User: The target is a HAD family phosphatase from Chloroflexota: MPDQNVATSRITAFIFDLDGTLVETERLKAKSYATVVGKLTGANAPDLRAIELYERIVGSTDEMVCRHMIDEFDIANSLEPVDGEHWKHLHQIRMDEYRQTDGAPERLMENVYQHNIDLLRHQKSVGRTVSVATSSFSDETKRVLDVLGVRVLLDDIVGRESVSNPKPDPEIYFLAMKRLRVAPEEVVIIEDSPIGTKAAMATGASWICVSTPFSRQAIETTSWLDPLWVVHDPAKLSETVNRRIESIDKI

The starting binder is a nanobody, numbered sequentially along its chain: EVQLVESGGGLVQPGGSLRLSCAASGFTISDDPMSWVRQAPGKGLEWIGRIFDDGRKSYNPSLESLVTISRDNSKNTLYLQMNSLRAEDTATYYCARNRRPSGYSGRRKVYWGQGTTVTVSS

Here is the predicted structure of the unmutated complex.
């Protein structure tokens, strides 16, 4: 029998968040809302108040963001219902704008978190199952992952439309584990935020929280995050992941 | 009694193709994920790919263009098709069953075959 292989590890899968973990997209999305709101209200420039609104409701679904934008800026009259819903039309308009501008391939590539991409590639190459579980819709997630060059590596993608309850509810992570046919004890979840990490913790899975410039302060002020599993310096990511896997394998 | 028996190895010329078989007994191969792994002489293990119980397949990215995993449930047999073989593909090839034991512990138990040797001679 071979004496070194992934098959002897208790950790058989990695599940990654997308937004803020593989790529920084929240600021890019906020900009696209500002552009669209400006256009729908007849302005000559993006409406920066839409960025402010987006920041106040960060973590909300695209539906909730759209509904808040419609109400705040009184733009329902500029929209046509899609399936009886004005927010769906705004979502379509914003997504078209985003994909052409702030969410275009070159912009996404400028905002990659390469250390987490490298981790994903490595874990796949050594035989671990890898997937993405995201608050974004699956179609947009697939586009972004294609741009990042990692979609073909993924064993599964779980998008917003597959679950009822958003993070910090663990539903999306439990669904991802069910579809991968793995137990929480076999999983490491890679997250970037306290809210996402709370969802991961609620499943009983191991987690690593990798900070970004945008999540660092929230992480540092969250007392229940075990600092052993928080990574601020990307150069420390590989050793932290290995340390967590080794600690689980020893039990 | 769980058994995995690999066969179909041998000597093959560079550029050639080979299909390896893994005959399983003591369990149904479609119940668990099944994997192929290889070990070149003097090297560590290299994961080749996996087929899940639902038929989804996953491959080592460095090998994906060269290999195909399949199974025949009526024969309880796993296959590895290898094409465009190179000298660096010389290795012992193993199939593996990665079963999570029922009950409280949650630990996986891995069942290995004896391996079949492929030699690619330039």
């Amino acid at each position: 029998m071979p004496d070194q292989n992934v098959a002897t590890s208790r950790i058989t899968a990695f599940i990654f968040d997308l937004d803020g973990t593989l790529v920084e997209t929240e600021r890019l999305k906020a900009k696209s809302y500002a552009t669209v709101v400006g256009k729908l209200t007849g302005a000559n420039a993006p409406d920066l108040r839409a960025i402010e609104l987006y920041e106040r409701i960060v973590g909300s679904t695209d539906e909730m963001v759209c509904r808040h934008m419609i109400d705040e800026f009184d733009i329902a009259n500029s929209l046509e219902p899609v399936d009886g819903e004005h927010w769906k039309h705004l979502h379509q308009i914003r997504m078209d704008e985003y994909r052409q501008t702030d969410g275009a391939p070159e912009r996404l590539m400028e905002n990659v978190y390469q250390h987490n991409i490298d981790l994903l590639r490595h874990q796949k190459s050594v035989g671990r199952t890898v997937s993405v579980a995201t608050s974004s819709f699956s179609d947009e997630t697939k586009r972004v992952l294609d741009v990042l060059g990692v979609r073909v590596l993924l064993d599964d993608i779980v998008g917003r439309e597959s679950v009822s309850n958003p993070k910090p509810d663990p539903e999306i992570y439990f669904l991802a584990m069910k579809r991968l046919r793995v137990a929480p004890e076999e999983v490491v979840i890679i997250e970037d935020s306290p809210i996402g990490t709370k969802a991961a913790m609620a499943t009983g899975a191991s987690w690593i929280c990798v900070s970004t410039p945008f999540s660092r302060q929230a992480i540092e002020t969250t007392s229940w995050l075990d600092p052993l599993w928080v990574v601020h310096d990307p150069a420390k990511l590989s050793e932290t992941v290995n340390r967590r896997i080794e600690s689980i394998d020893k039990i | 009694e769980v058994q995995l028996v690999e066969s179909g190895g041998g000597l093959v010329q560079p550029g050639g193709s080979l299909r390896l078989s893994c005959a399983a007994s003591g369990f149904t191969i479609s119940d668990d994920p099944m994997s192929w792994v290889r070990q070149a002489p003097g090297k560590g293990l290299e994961w080749i790919g996996r087929i899940f119980d639902d038929g989804r397949k996953s491959y080592n990215p460095s090998l994906e263009s060269l290999v195909t995993i399949s199974r025949d449930n009526s024969k309880n047999t796993l296959y590895l098709q290898m094409n465009s073989l190179r000298a660096e593909d010389t290795a012992t090839y193993y199939c593996a069953r990665n079963r999570r034991p029922s009950g409280y512990s949650g630990r996986r138990k891995v069942y290995w075959g004896q391996g079949t040797t492929v030699t690619v001679s330039s």

Every structure here is predicted, and every effect is computed from the modelled interface rather than measured.

True or false: Ser58Val/Arg100Tyr would cost the nanobody some of its predicted binding.

Advisor: True, predicted binding is lost. In the starting binder, Ser58 in CDR2 hydrogen-bonds to the target's Lys124 and Asp155, and Arg100 in CDR3 bonds to the backbone of target Arg181. With both swaps, no reliable pose emerges. Valine lacks serine's hydroxyl and tyrosine has a very different hydrogen-bonding geometry from arginine, so either could be responsible. The starting design remains the template for the next candidate.

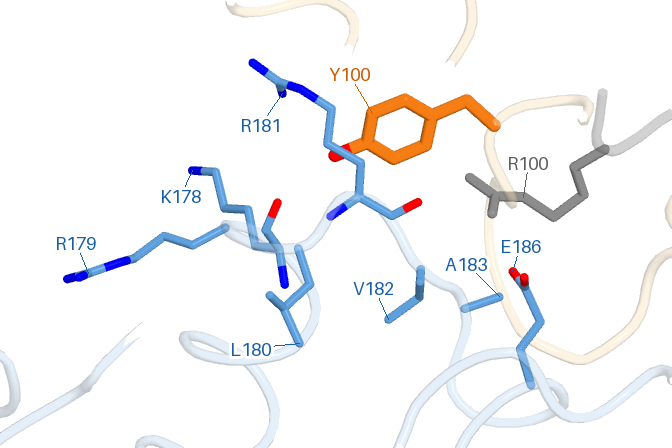
Arg100Tyr near target Arg181, Val182 and Glu186, with the old side chain gray, the new one orange and target residues blue. Throughout, dashed lines are the polar contacts of just the one model drawn; the text goes by what most predictions agree on, which may be fewer bonds.

User: Is Pro33Leu/Phe52Arg an upgrade or a downgrade?

Advisor: A predicted upgrade. Pro33 in CDR1 has no consistent partner, whereas leucine rests against target Val6 and Thr12. Phe52 in CDR2 only grazes the target, whereas arginine hydrogen-bonds to its Thr129 and the backbone of its Leu180. Added nonpolar contact and new hydrogen bonds could both help.

The binder also shifts: its framework Trp47 leaves target Lys124 and picks up Asn5 and Val6, while its Arg56 and Ser58 each give up a hydrogen bond. This candidate becomes the template.

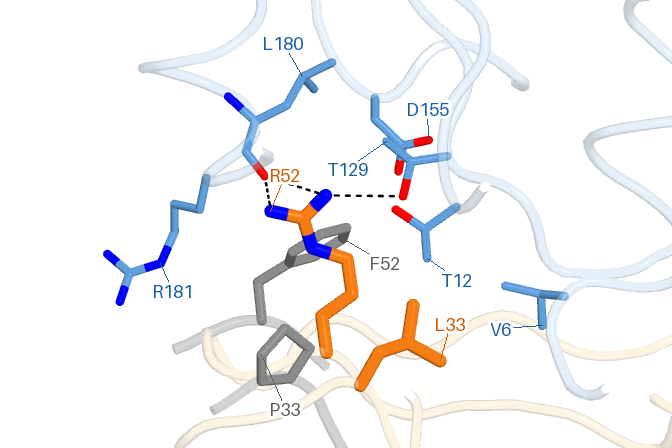
Pro33Leu and Phe52Arg with target Val6, Thr12, Thr129 and Leu180.

User: Does Leu33Ile/Asn98Ser retain less predicted affinity than the template?

Advisor: Yes, it is predicted to retain far less. In the template, CDR3's Asn98 hydrogen-bonds to the backbone of target Val6 and Ser9 and lies against Thr12, sharing that patch with the binder's Leu33. The candidate cannot be placed with confidence. Serine may be too short for those bonds, and isoleucine's branch near the backbone may fit poorly. Neither swap is kept.

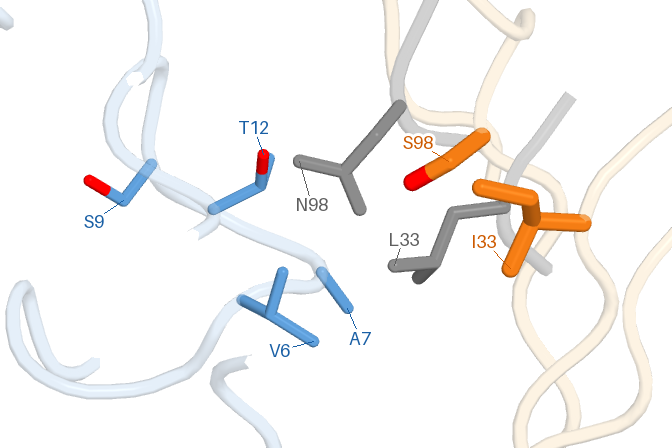
Leu33Ile and Asn98Ser beside target Val6, Ala7, Ser9 and Thr12.

User: Is Arg52Trp/Arg107Tyr expected to be a stronger or weaker binder?

Advisor: Stronger, in the prediction. Trp52 keeps the bond to the target's Leu180 backbone and trades the one to Thr129 for ring contact with Thr129, Asp155 and Arg181. Tryptophan can do this because it combines a broad face with a hydrogen-bond donor. In CDR3, Arg107's backbone bond to target Arg10 gives way to tyrosine lying against Arg10 and Glu185.

The pose moves, giving binder Asp54 a salt bridge to target Arg181 and drawing binder Leu33 and Trp47 off target Val6. The credit cannot be divided, and both swaps enter the template.

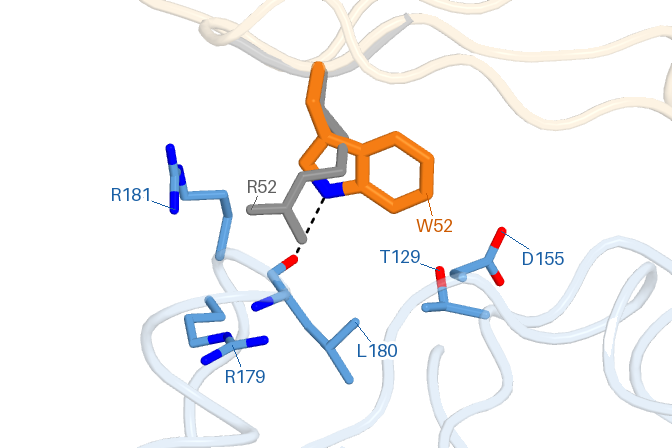
Arg52Trp among target Thr129, Asp155, Leu180 and Arg181.

User: Quick sanity check on Trp52Arg/Arg108Phe: gain, loss, or wash?

Advisor: A large predicted loss. The swaps remove the tryptophan's broad contact and the salt bridge from CDR3's Arg108 to target Glu186, and the model finds no convincing arrangement. Losing both may be too much, although this result alone cannot show that either new residue is unsuitable. The template stays.

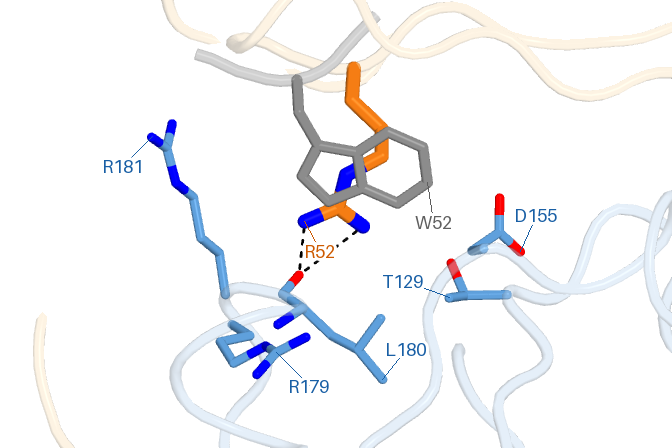
Trp52Arg with target Thr129, Asp155, Arg179, Leu180 and Arg181.

User: Good or bad for predicted binding: Trp52Arg/Arg99Glu?

Advisor: Good, as modelled. Arg52 gives up the ring contacts and again bonds to target Thr129 and the Leu180 backbone. The pose shifts so that binder Leu33 and Trp47 regain target Val6, while binder Asp54 loses its salt bridge.

Position 99 in CDR3 has no lasting contact with the target as arginine or glutamate, so contacts do not explain any part it plays. Reversing a charge in this arginine-rich loop might steady its shape or ease repulsion from the target's arginines. Both swaps carry forward.

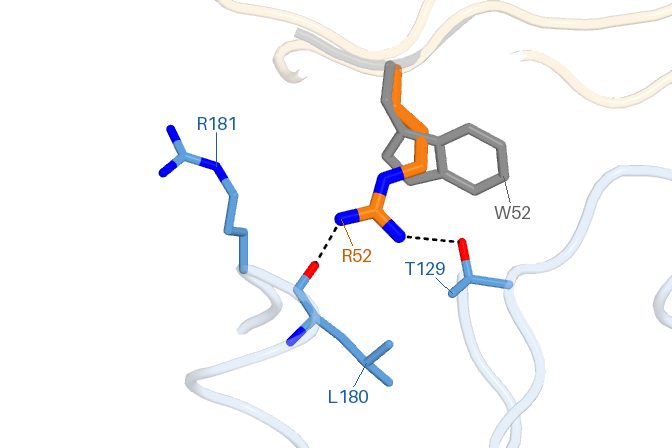
Trp52Arg beside target Thr129, Leu180 and Arg181.

User: True or false: Arg108Phe alone would now cost some predicted binding.

Advisor: False; it gains predicted binding. The salt bridge to target Glu186 goes, but Phe108 lies against target Arg10 and Glu185 and bonds to Arg10 through its own backbone. The ring plausibly suits the carbon-rich stems of those charged side chains. Nearby, binder Pro101 gains contact with target Glu186, while binder Tyr107 leaves target Glu185 and Ile251.

This becomes the template. It differs from the poorly faring Trp52Arg/Arg108Phe candidate only by Arg99Glu, so Glu99 matters in this setting despite having no steady partner on the target.

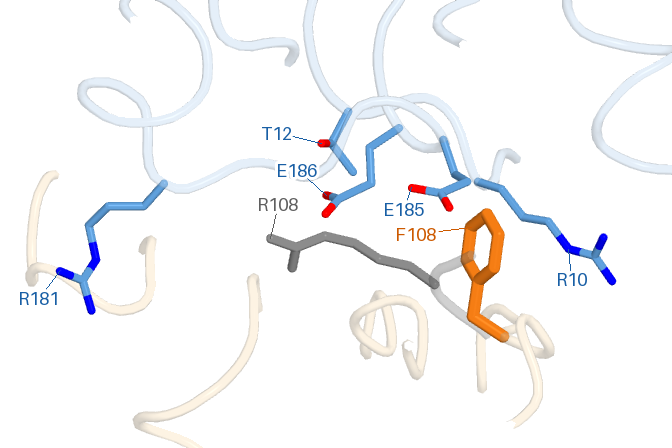
Arg108Phe with target Arg10, Glu185 and Glu186.

User: Is Val110His an upgrade or a downgrade?

Advisor: A steep predicted downgrade. Val110 in CDR3 nestles against the target's small Ala7 and Ser9, and with histidine the binder's placement becomes uncertain. This lone swap suggests that a larger, more polar ring fits badly so close to the target's chain. Valine stays.

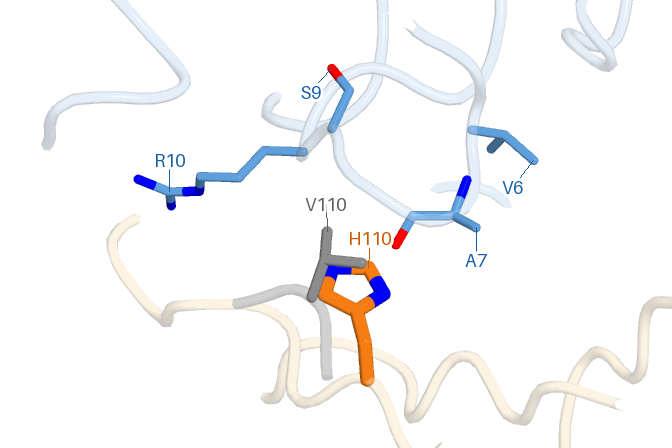
Val110His near target Val6, Ala7, Ser9 and Arg10.

User: Is Arg50Asn/Val110Phe expected to retain less affinity than the template?

Advisor: Yes, much less is expected. Arg50 in CDR2 hydrogen-bonds to target Thr129 and the Gly127 backbone, despite sitting near the like charge of Lys124. Asparagine probably cannot reach as far, and phenylalanine may crowd target Ala7 and Ser9. There is no dependable pose to distinguish these explanations, and the template is unchanged.

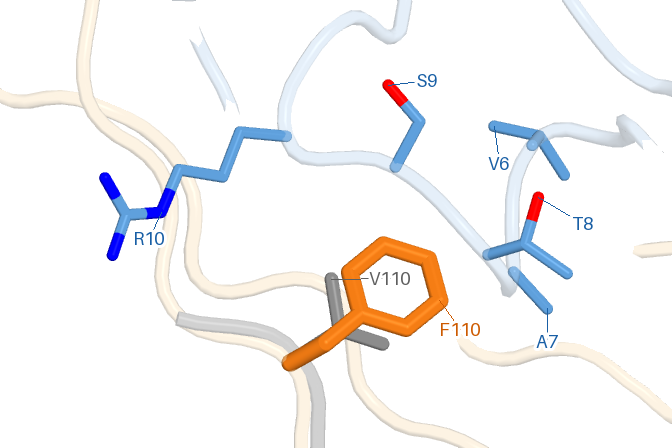
Val110Phe beside the target stretch from Val6 to Arg10.

User: Stronger or weaker in the model: Ser35Tyr/Arg100Ile?

Advisor: Far weaker, as modelled. Ser35 in CDR1 just brushes target Val6 and Ala7, where a tyrosine may lack room. Isoleucine's side chain cannot reproduce Arg100's hydrogen bond to the target's Arg181 backbone. Either could explain why no clear binding mode appears, and both are dropped.

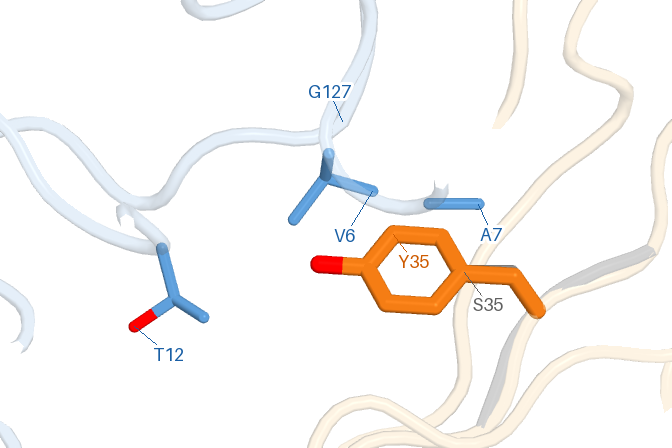
Ser35Tyr with target Val6, Ala7, Thr12 and Gly127.

User: Gain, loss, or wash for Asp53Met/Phe108Val?

Advisor: A heavy computed loss. Asp53 in CDR2 forms a salt bridge with target Arg181, which neutral methionine cannot make. Valine offers much less surface than Phe108 to lay against target Arg10 and Glu185. The resulting complex is too uncertain to read new contacts from, so the blame stays unassigned and the template stands.

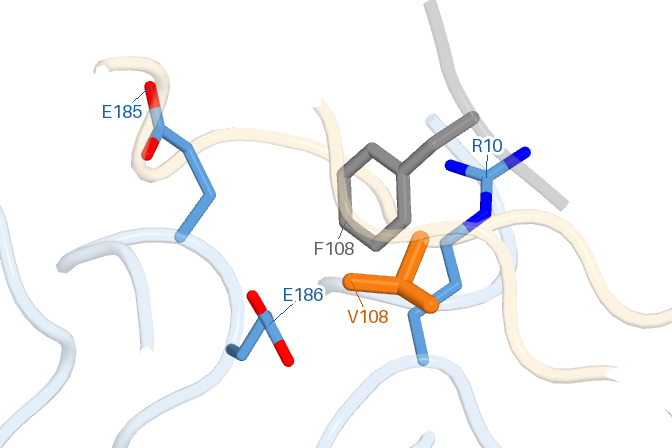
Phe108Val near target Arg10, Glu185 and Glu186.

User: Is Asp53Met/Ser58Phe good or bad?

Advisor: Very bad for predicted binding. The charge that pairs with target Arg181 is again removed, while Ser58, now only skimming target Lys124, becomes a bulky ring. No trustworthy pose results. Asp53Met is common to this candidate and the previous one, which casts suspicion on it without isolating it. Neither swap is adopted.

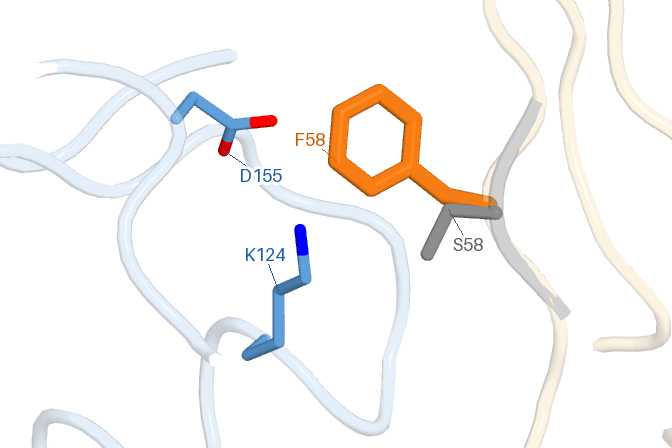
Ser58Phe beside target Lys124 and Asp155.

User: True or false: Arg100Met/Pro101Ile would reduce predicted binding.

Advisor: True, predicted binding falls sharply. In the template, Arg100 bonds to the target's Arg181 backbone and Pro101 sits against target Ala183, Glu185 and Glu186. The candidate has no well-defined position on the target. Methionine lacks arginine's donors, and losing proline may loosen CDR3. Tyrosine, isoleucine and methionine at position 100 all accompany losses, though always alongside another swap. The template is retained.

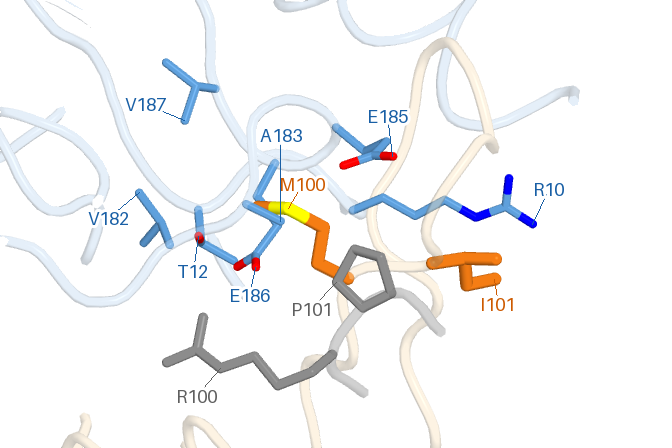
Arg100Met and Pro101Ile with target Val182, Ala183, Glu185 and Glu186.

User: Upgrade or downgrade: Ser58Asn/Val110Asp?

Advisor: A major downgrade in the prediction. Ser58 has only its faint contact with target Lys124 to lose, whereas Val110 fits against target Ala7 and Ser9, and neither offers aspartate a countercharge. The candidate does not settle into a reliable pose. Given the histidine result, position 110 is the likelier cause, but that is an inference. The template keeps both residues.

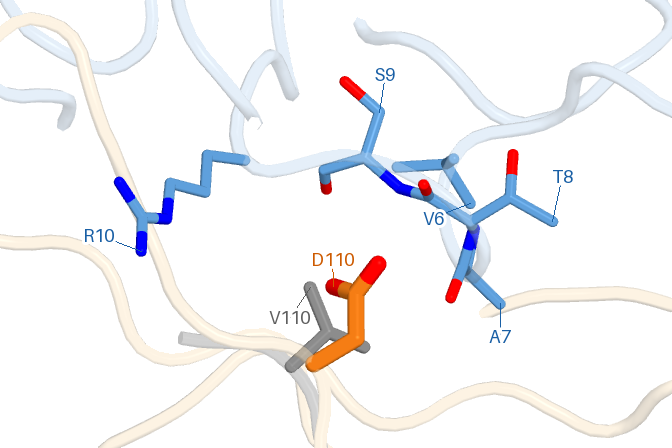
Val110Asp near target Ala7, Thr8 and Ser9.

User: Does Asp54Asn hold less modelled affinity than the template?

Advisor: Yes, its modelled affinity is far lower. Asp54 in CDR2 makes only marginal contact with target Arg181, yet the asparagine version cannot be confidently placed. The contacts do not explain so large an effect. Since the two residues are similar in size, the negative charge may matter, perhaps through longer-range attraction to that arginine. Aspartate stays.

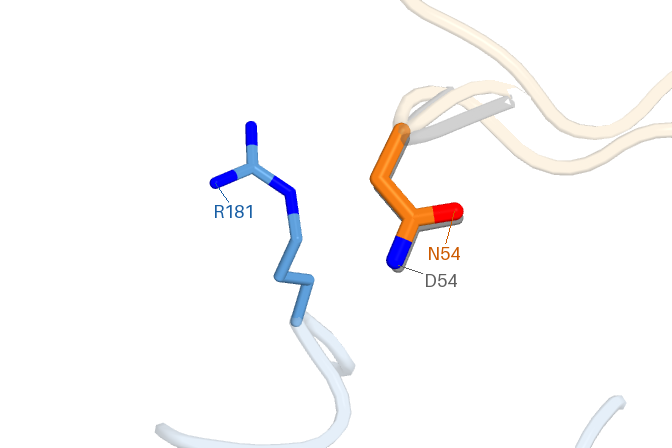
Asp54Asn beside target Arg181.

User: Is Lys109Leu predicted to bind more strongly or more weakly?

Advisor: Much more weakly, by prediction. Lys109 in CDR3 scarcely reaches target Arg10, and leucine leaves the complex without a convincing pose. Direct contacts again offer little explanation; a hydrophobic residue here might alter how the loop presents its neighbors Phe108 and Val110. The swap is not kept.

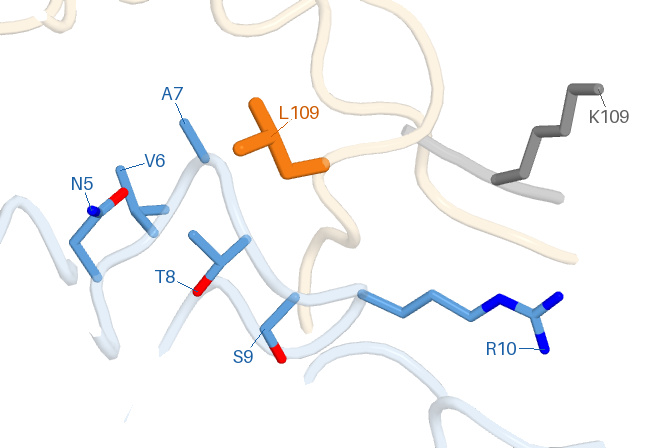
Lys109Leu with the target stretch from Asn5 to Arg10.

User: Which design comes out best overall?

Advisor: The template carrying Pro33Leu/Phe52Arg/Arg99Glu/Arg107Tyr/Arg108Phe. It is predicted to bind far better than the start, and its interface is modelled with confidence.

Its sequence is: EVQLVESGGGLVQPGGSLRLSCAASGFTISDDLMSWVRQAPGKGLEWIGRIRDDGRKSYNPSLESLVTISRDNSKNTLYLQMNSLRAEDTATYYCARNERPSGYSGYFKVYWGQGTTVTVSS

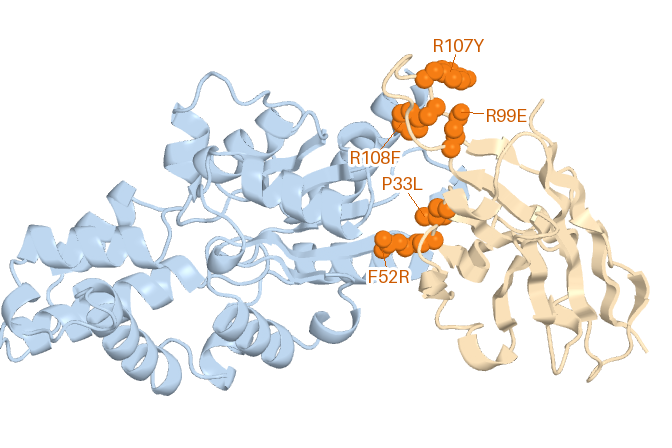
The whole final complex, with the target pale blue, the binder pale orange and side chains that differ from the start as orange spheres.

User: What does this target want from a binder?

Advisor: Along the target's N-terminal stretch, from Asn5 to Thr12, the predictions favor closely fitted nonpolar side chains: the binder's Leu33, compact Val110, and framework Trp47 and Trp112, with Asn98 supplying hydrogen bonds to the target's backbone. They also favor an aromatic ring at 108 against target Arg10 and Glu185, when accompanied by Glu99, and Pro101 against target Ala183, Glu185 and Glu186.

Elsewhere they favor long hydrogen-bond donors. The binder's Arg50, Arg52, Arg56 and Arg100 reach the target's backbone at Gly127, Leu180, Asp155 and Arg181 respectively, although tryptophan can also make the bond from position 52. Near target Arg181, acidic side chains are preferred, in the binder's Asp53 and Asp54.

The clearest things to avoid are histidine at 110, asparagine at 54 and leucine at 109, each of which sharply lowers predicted binding alone. With less certainty, because the swaps come in pairs, the predictions also argue against bulk at 35 or 58, a large or charged residue at 110, and removing the polar contacts made by positions 50, 53, 98 and 100.